The starting design was a 72-residue minibinder that rested its third and fourth helices against a bacterial succinoglycan biosynthesis protein. All structures and binding outcomes here were computed, not measured.

Target sequence: MLTTTEAVAQSIVGQATVVDGDTLVVQERRIRLWGIDAPEAQQSCQGPDSKFQCGTEATWYLQGLVAGRGPATCVVKTVDRYKRLVAICQIQGRDLGAEMVRAGWALAFVRYSNDYVGDEAEARQARRGMWAGSFEAPWEWRASKRR

Starting binder: MSPELERVLEKARKRKKLSDAEYEELRSAAEEALRTGNFTGFFRAMRRLLKGDANLMSEFITAMFADLFARR

Predicted complex (target, then binder):
């Protein structure tokens, strides 16, 4: 009698340390949050009255989602060209990527996933985070820095 | 507002010697963020009024999110 071996998606569970608005470290592994793109650490955005450090504030928001809330459970979707794990991470059943996009601190990265387009529409309509003013999309900002 | 967030607000008032107007600005920004989910005003107030006190800012962020999730 053969027992079927169930295919199990790779998961990493542990306390998360925040690197920036879309990157964590869990069990000493760098994890990029799936399907979102947060402003880069050095990126600024235009607020209603003045520029602000939206990369820093995105990082603070993710730190708030993580701090004191127990282990992150990250289900790996793929490995990127830089050998980072790219994953959907949850804490206490909350999808960290969805929370970042809904709060206006990351964009839905539709090149990879449509999971967060609804969260983005909500954030945009409520003018949350980056949506309170104007900003360069993180992928455009990165492109401008290579020129 | 939760008792822990109230404690952190009072800690900030005393440690940074906030005026009554500055305290009310920080408190009001925190309450607005919790009500609307829009943290931009709170982060701006926190950065300006706590002047890079990383430990206090971390305590504030932690207390804010504890209160935020208790309301959901």
């Amino acid at each position: 009698m053969l027992t079927t071996t169930e295919a199990v998606a790779q998961s990493i569970v542990g306390q998360a340390t925040v690197v920036d608005g879309d990157t964590l470290v869990v069990q000493e592994r760098r994890i990029r949050l799936w399907g979102i793109d947060a402003p880069e650490a050095q990126q600024s955005c235009q607020g209603p009255d003045s520029k602000f450090q939206c990369g820093t504030e995105a990082t603070w928001y993710l730190q708030g989602l993580v701090a004191g809330r127990g282990p992150a459970t990250c289900v790996v979707k793929t490995v990127d060209r830089y050998k980072r794990l790219v994953a959907i991470c949850q804490i206490q059943g909350r999808d960290l990527g969805a929370e970042m996009v809904r709060a206006g601190w990351a964009l839905a990265f539709v090149r990879y996933s449509n999971d967060y387009v609804g969260d983005e529409a909500e954030a945009r309509q409520a003018r949350r985070g980056m949506w309170a003013g104007s900003f360069e999309a993180p992928w455009e900002w990165r492109a401008s820095k290579r020129r | 507002m939760s008792p822990e967030l109230e404690r952190v607000l009072e800690k900030a008032r005393k440690r940074k010697k906030l005026s009554d107007a500055e305290y009310e600005e920080l408190r009001s920004a925190a309450e607005e963020a919790l009500r609307t989910g829009n943290f931009t005003g709170f982060f701006r107030a926190m950065r300006r009024l706590l002047k890079g006190d990383a430990n206090l800012m971390s305590e504030f962020i932690t207390a804010m999110f504890a209160d935020l999730f208790a309301r959901r």

Binder F39, F43, M46, M57, I61 and F65 formed a hydrophobic face over the target helix bearing W60, Y61 and L65. At one edge, binder N38 and T40 hydrogen-bonded to the backbone of the target's R127–G129 loop. At another, binder F69 lay against target L65, R69 and R94.

## Design 1: positions 38 and 44

The N38→D, R44→S variant was predicted to be a much poorer binder. D38 still touched target R128 but lost the hydrogen bonds to R127 and G129, plausibly because aspartate lacks asparagine's donor amide. Binder R44 had only grazed the target, making position 38 the likelier cause. Neither mutation was kept.

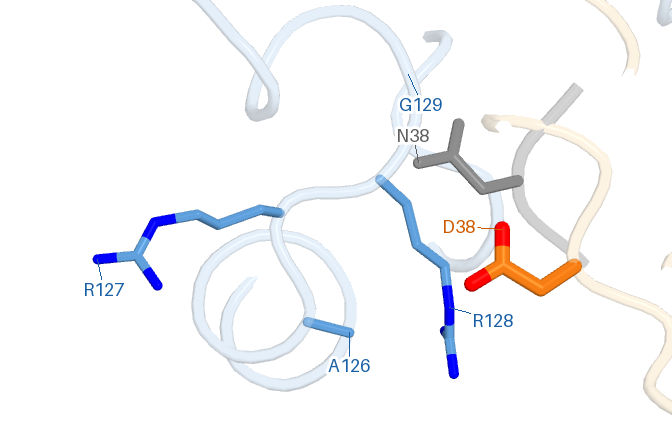
N38→D beside target A126–G129, with the old side chain gray, the new one orange and target residues blue. Throughout, dashed lines are the polar contacts of just the one model drawn; the discussion ignores those that don't recur across predictions.

## Design 2: positions 40 and 66

After T40→M and A66→D, the binder was expected to bind more tightly. M40 exchanged a hydrogen bond to target G129 for packing against P48, F52, W105 and A132. On helix 4, D66 formed a salt bridge with target R69, which alanine had scarcely reached. The backbones of binder T36 and T62 also gained hydrogen bonds to target R128 and R69, respectively. Either mutation could have helped, and both entered the working design.

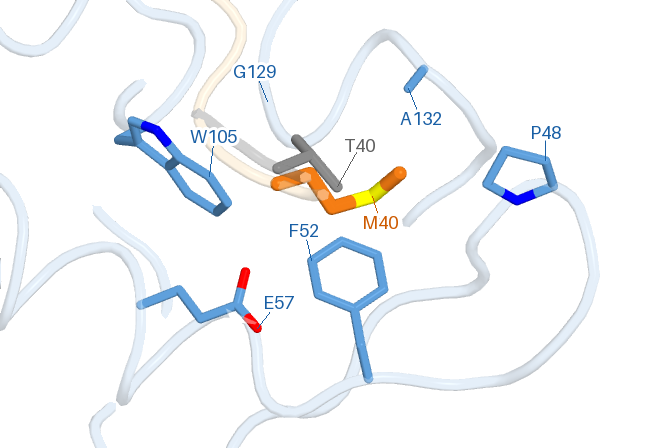
T40→M among target P48, F52, W105, G129 and A132.

## Design 3: positions 69 and 72

For F69→W with R72→D, the prediction was sharply reduced binding. W69 reached target Q92 but left L65. In the binder's tail, D72 paired with target R94, relieving the like-charge crowding near R94 and R102 but giving up a salt bridge to E99. The new contacts apparently did not repay the old, and the pair was dropped.

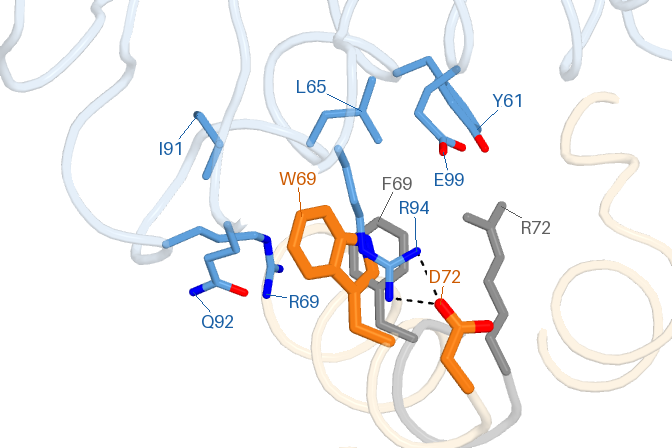
F69→W and R72→D near target L65, Q92, R94 and E99.

## Design 4: positions 39 and 62

The F39→W, T62→W variant was predicted to bind far less strongly and was discarded. Binder F39 had rested on target Y61, and the T62 backbone had bonded to target R69. The variant could not be placed reliably, so crowding by the two large indoles remained a guess.

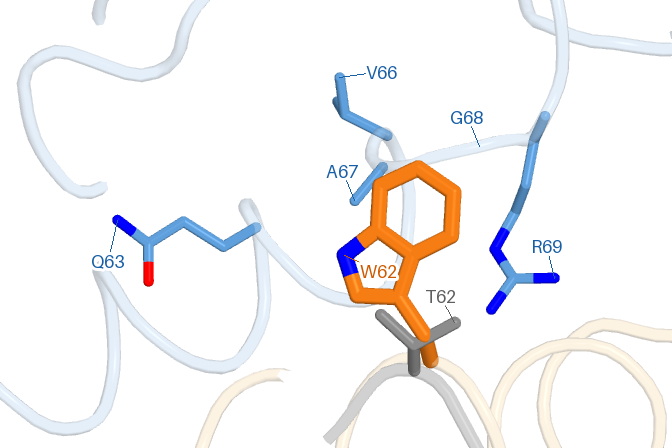
T62→W laid onto the earlier pose, near target Q63 and V66–R69.

## Design 5: positions 38 and 47

N38→M with R47→H brought a large computed loss in binding, and neither was retained. No dependable pose showed what became of binder R47's packing against target Q53 and W60. Methionine could not donate N38's hydrogen bonds to the target loop, a possible echo of design 1.

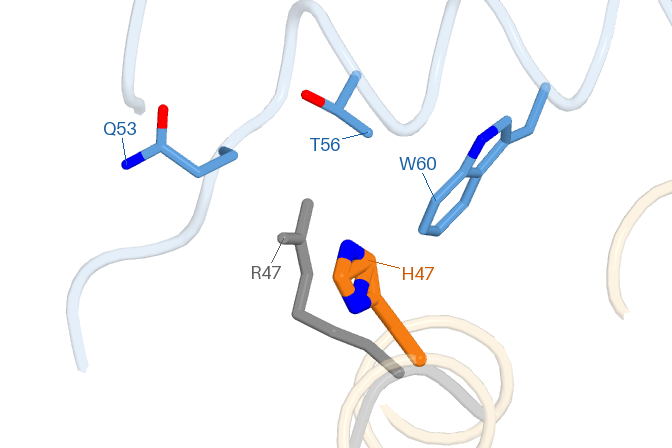
R47→H beside target Q53, T56 and W60.

## Design 6: positions 40 and 47

The M40→N, R47→K variant was modeled as an improved binder. N40 gave up much of methionine's packing but kept target W105 and hydrogen-bonded to the G129 backbone, a bond that binder N38 lost. K47 stayed against target W60 and left Q53. A compact amide may have suited this loop edge, although neither mutation was tested alone. This became the working design, with D66 retained.

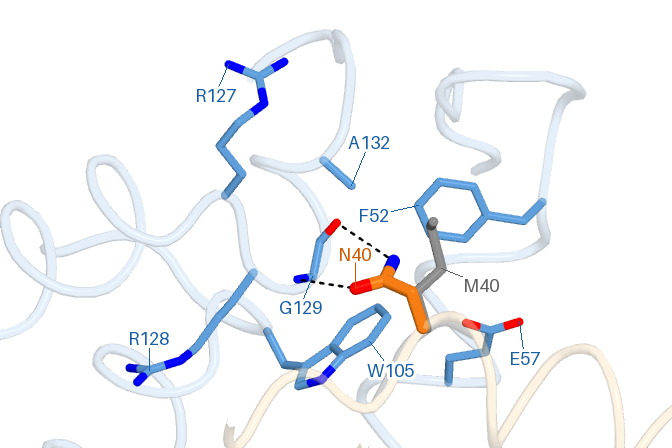
M40→N among target F52, W105, G129 and A132.

## Design 7: positions 40 and 68

After N40→S and L68→A, binding was expected to be much looser. S40 hydrogen-bonded to target E57 instead of G129, and binder T36 and N38 lost their hold on target R127 and R128. Binder L68 had only brushed target Y61, so release of the loop seemed the likelier explanation. The working design stood.

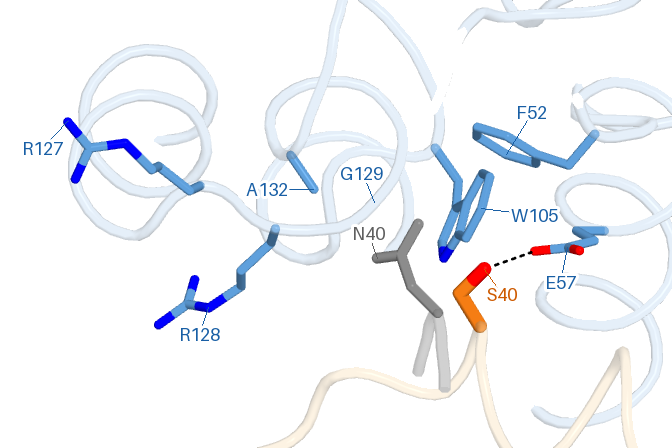
N40→S near target E57, W105 and R127–G129.

## Design 8: positions 57 and 68

For M57→F with L68→I, the prediction was reduced binding. F57 still met target W60, but binder M46 and I61 no longer did, suggesting that the rigid ring displaced its neighbors. New bonds from the I68 backbone to target R94 and from binder K47 to target E57 apparently did not compensate. Both mutations were dropped.

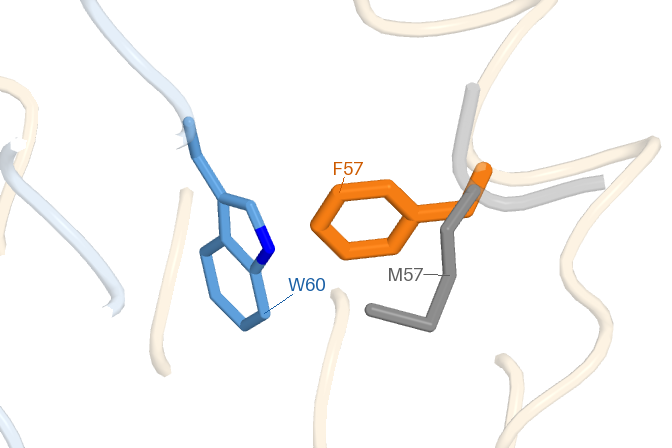
M57→F beside target W60.

## Design 9: positions 61 and 65

The I61→V, F65→P variant was predicted to bind far more weakly and was set aside. Binder I61 had touched target W60, while F65 covered Y61, G64 and L65. No trustworthy pose emerged, but proline removed both an aromatic ring and a backbone hydrogen-bond donor, and may have distorted helix 4.

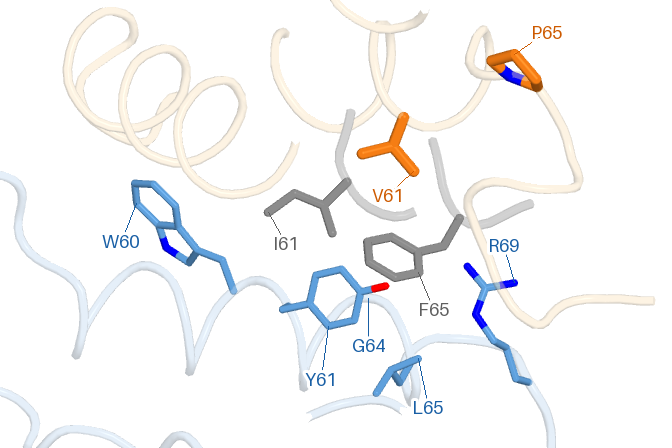
F65→P and I61→V laid onto the earlier pose, near target W60, Y61, G64 and L65.

## Design 10: positions 47 and 72

K47→M with R72→D produced a computed loss in binding, and neither was kept. M47 added packing against target Q53 and T56, while D72 again swapped target E99 for R94. Binder T36 also lost its bond to target R128. Together with design 3, this hinted that the E99 pairing was worth preserving.

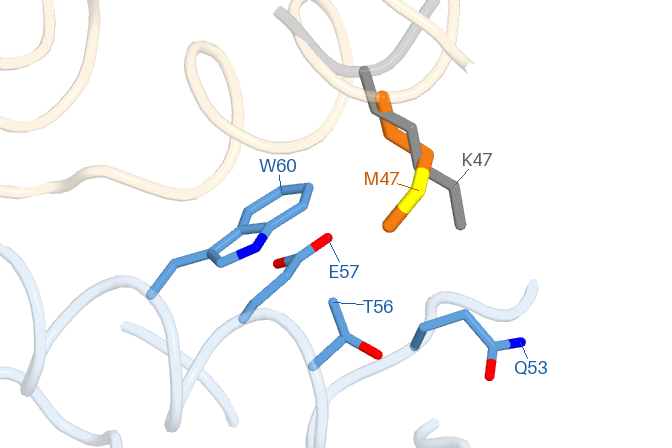
K47→M near target Q53, T56, E57 and W60.

## Design 11: positions 66 and 69

The D66→L, F69→W variant was modeled as an impaired binder. This time W69 kept target L65, added I91 and Q92, and made a backbone hydrogen bond to R94. Neutral L66, however, forfeited the salt bridge to target R69, which may have outweighed the extra packing. The working design was unchanged.

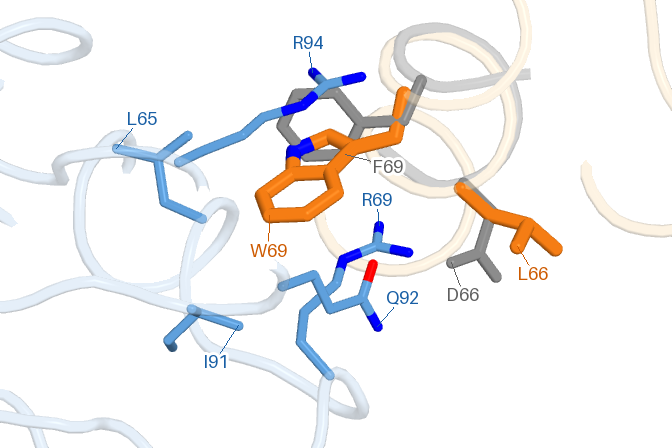
F69→W and D66→L near target L65, R69, I91, Q92 and R94.

## Design 12: positions 43 and 62

After F43→W and T62→V, the binder was expected to bind about as before. W43 met the same target residues, E57, W60, Y61 and W105, suggesting room for a larger ring. V62 kept the bond to target R69, which ran through the binder backbone and needed no hydroxyl. Neither was adopted.

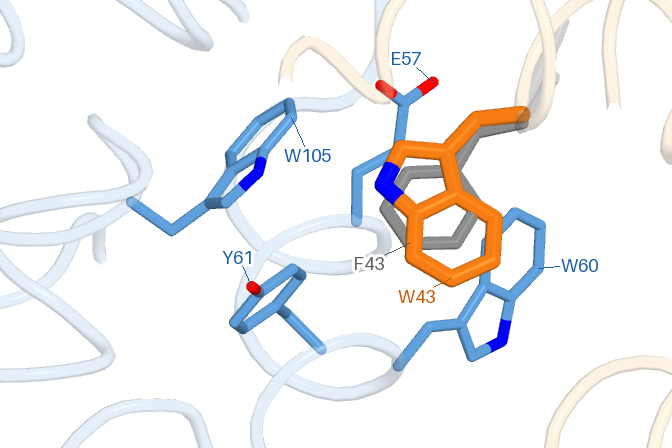
F43→W among target E57, W60, Y61 and W105.

## Design 13: positions 39 and 68

For F39→Y with L68→V, the prediction was greatly reduced binding, and the pair was dropped. Y39 still lay on target Y61, the V68 backbone bonded to target R94, and binder F69 reached target Q92. These contacts did not explain the loss, though both earlier designs replacing L68 had also fared poorly.

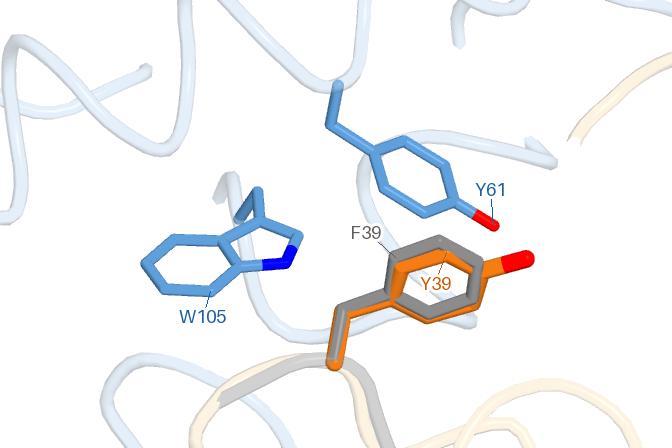
F39→Y beside target Y61 and W105.

## Design 14: positions 46 and 62

The M46→L, T62→A variant was predicted to bind about as strongly as the working design, which stayed in place. L46 lost steady contact with target W60, suggesting that this contact was dispensable. A62, like valine, preserved the backbone bond to target R69.

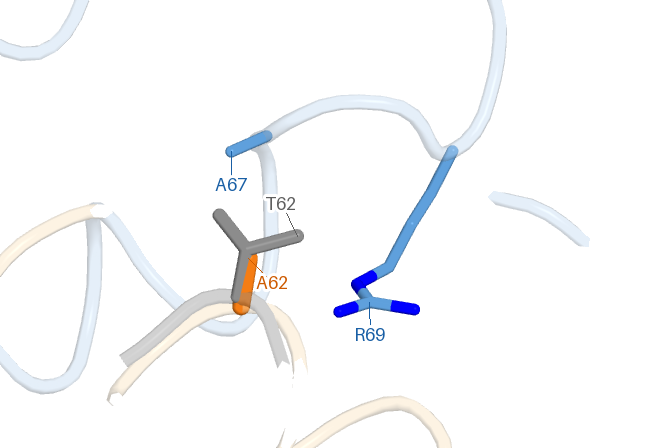
T62→A beside target A67 and R69.

## Design 15: positions 40 and 61

N40→S with I61→R gave a computed loss in binding. S40 again switched from target G129 to E57. R61 kept target W60 and added G64 and a hydrogen bond to Q63, but binder F43 lost target Y61 and W105, and binder K47 lost W60. The rearranged core may have cost more than the new contacts supplied. Neither mutation was kept.

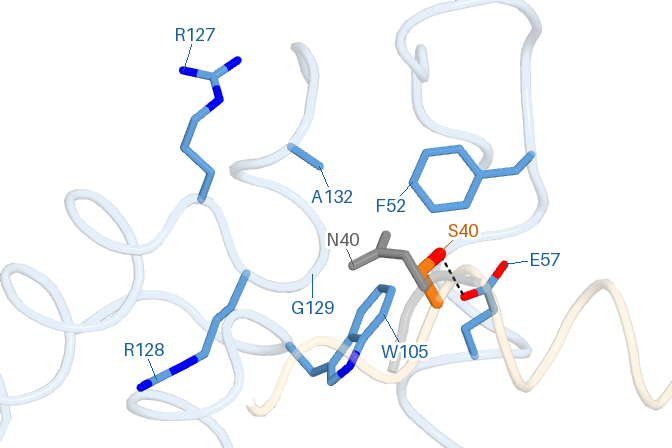
N40→S near target F52, E57, W105 and G129.

## Design 16: positions 66 and 69

The D66→F, F69→Y variant was modeled as a poorer binder and was discarded. Y69 kept its packing and gained a hydrogen bond to target E99, while F66 lay against target G68 and R69 without a salt bridge. As in design 11, binder T62 lost its bond to R69, suggesting that aspartate helped position that arginine.

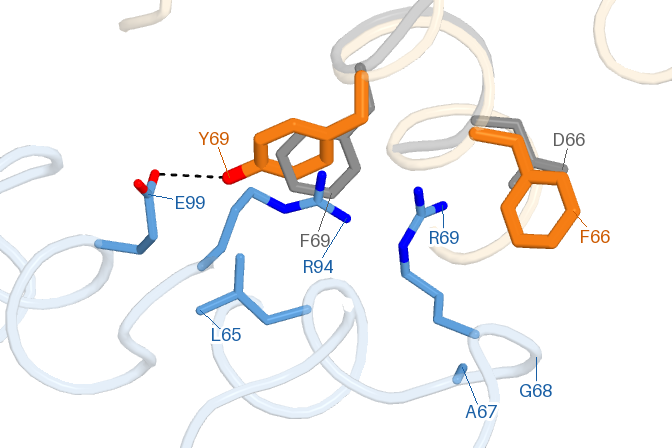
F69→Y and D66→F near target L65, G68, R69, R94 and E99.

## Design 17: positions 38 and 43

After N38→D and F43→T, binding was expected to be much looser, and neither was adopted. The variant had no reliable pose. It lacked both the amide that bonded to target R127 and the ring spanning target E57, W60, Y61 and W105, so either mutation could have been responsible.

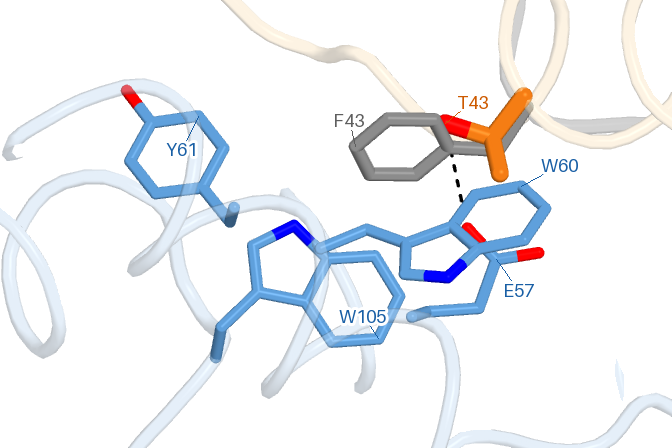
F43→T among target E57, W60, Y61 and W105.

## The resulting binder and the target's preferences

Design 6 was the best overall, differing from the start by T40→N, R47→K and A66→D. It was predicted to bind far better than the starting design, with a confidently modeled interface.

Final binder: MSPELERVLEKARKRKKLSDAEYEELRSAAEEALRTGNFNGFFRAMKRLLKGDANLMSEFITAMFDDLFARR

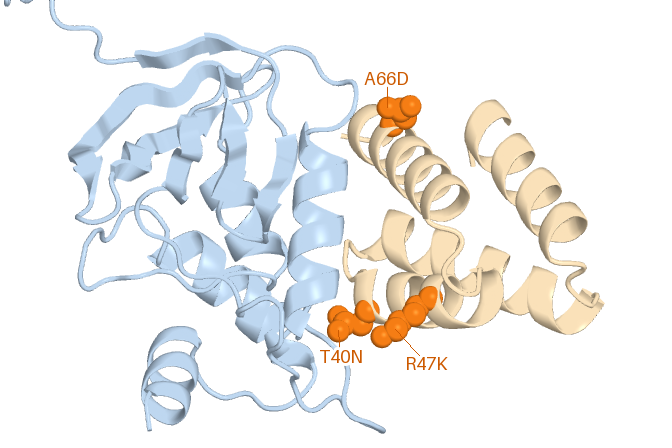
The final complex, with the target pale blue, the binder pale orange and side chains that differ from the start as orange spheres.

The predictions favored a hydrophobic face over target W60, Y61 and L65: phenylalanine at binder positions 39, 65 and 69, phenylalanine or tryptophan at 43, and nonaromatic M57 and I61, with K47 alongside. Around that face, they favored the amides of binder N38 and N40 for the target's R127–G129 backbone, acidic D66 for target R69, and basic R72 for target E99. Binder position 46 tolerated leucine, and 62 tolerated valine or alanine.

The predictions disfavored designs that removed the N38 amide, shortened N40 to serine, made position 66 hydrophobic, reversed the charge at 72, put proline in helix 4, enlarged F39 or F69, or replaced L68. Because mutations always came in pairs, these preferences remained inferences. Repeatedly, though, extra contacts failed to rescue predicted binding when an established polar anchor or the central packing was lost.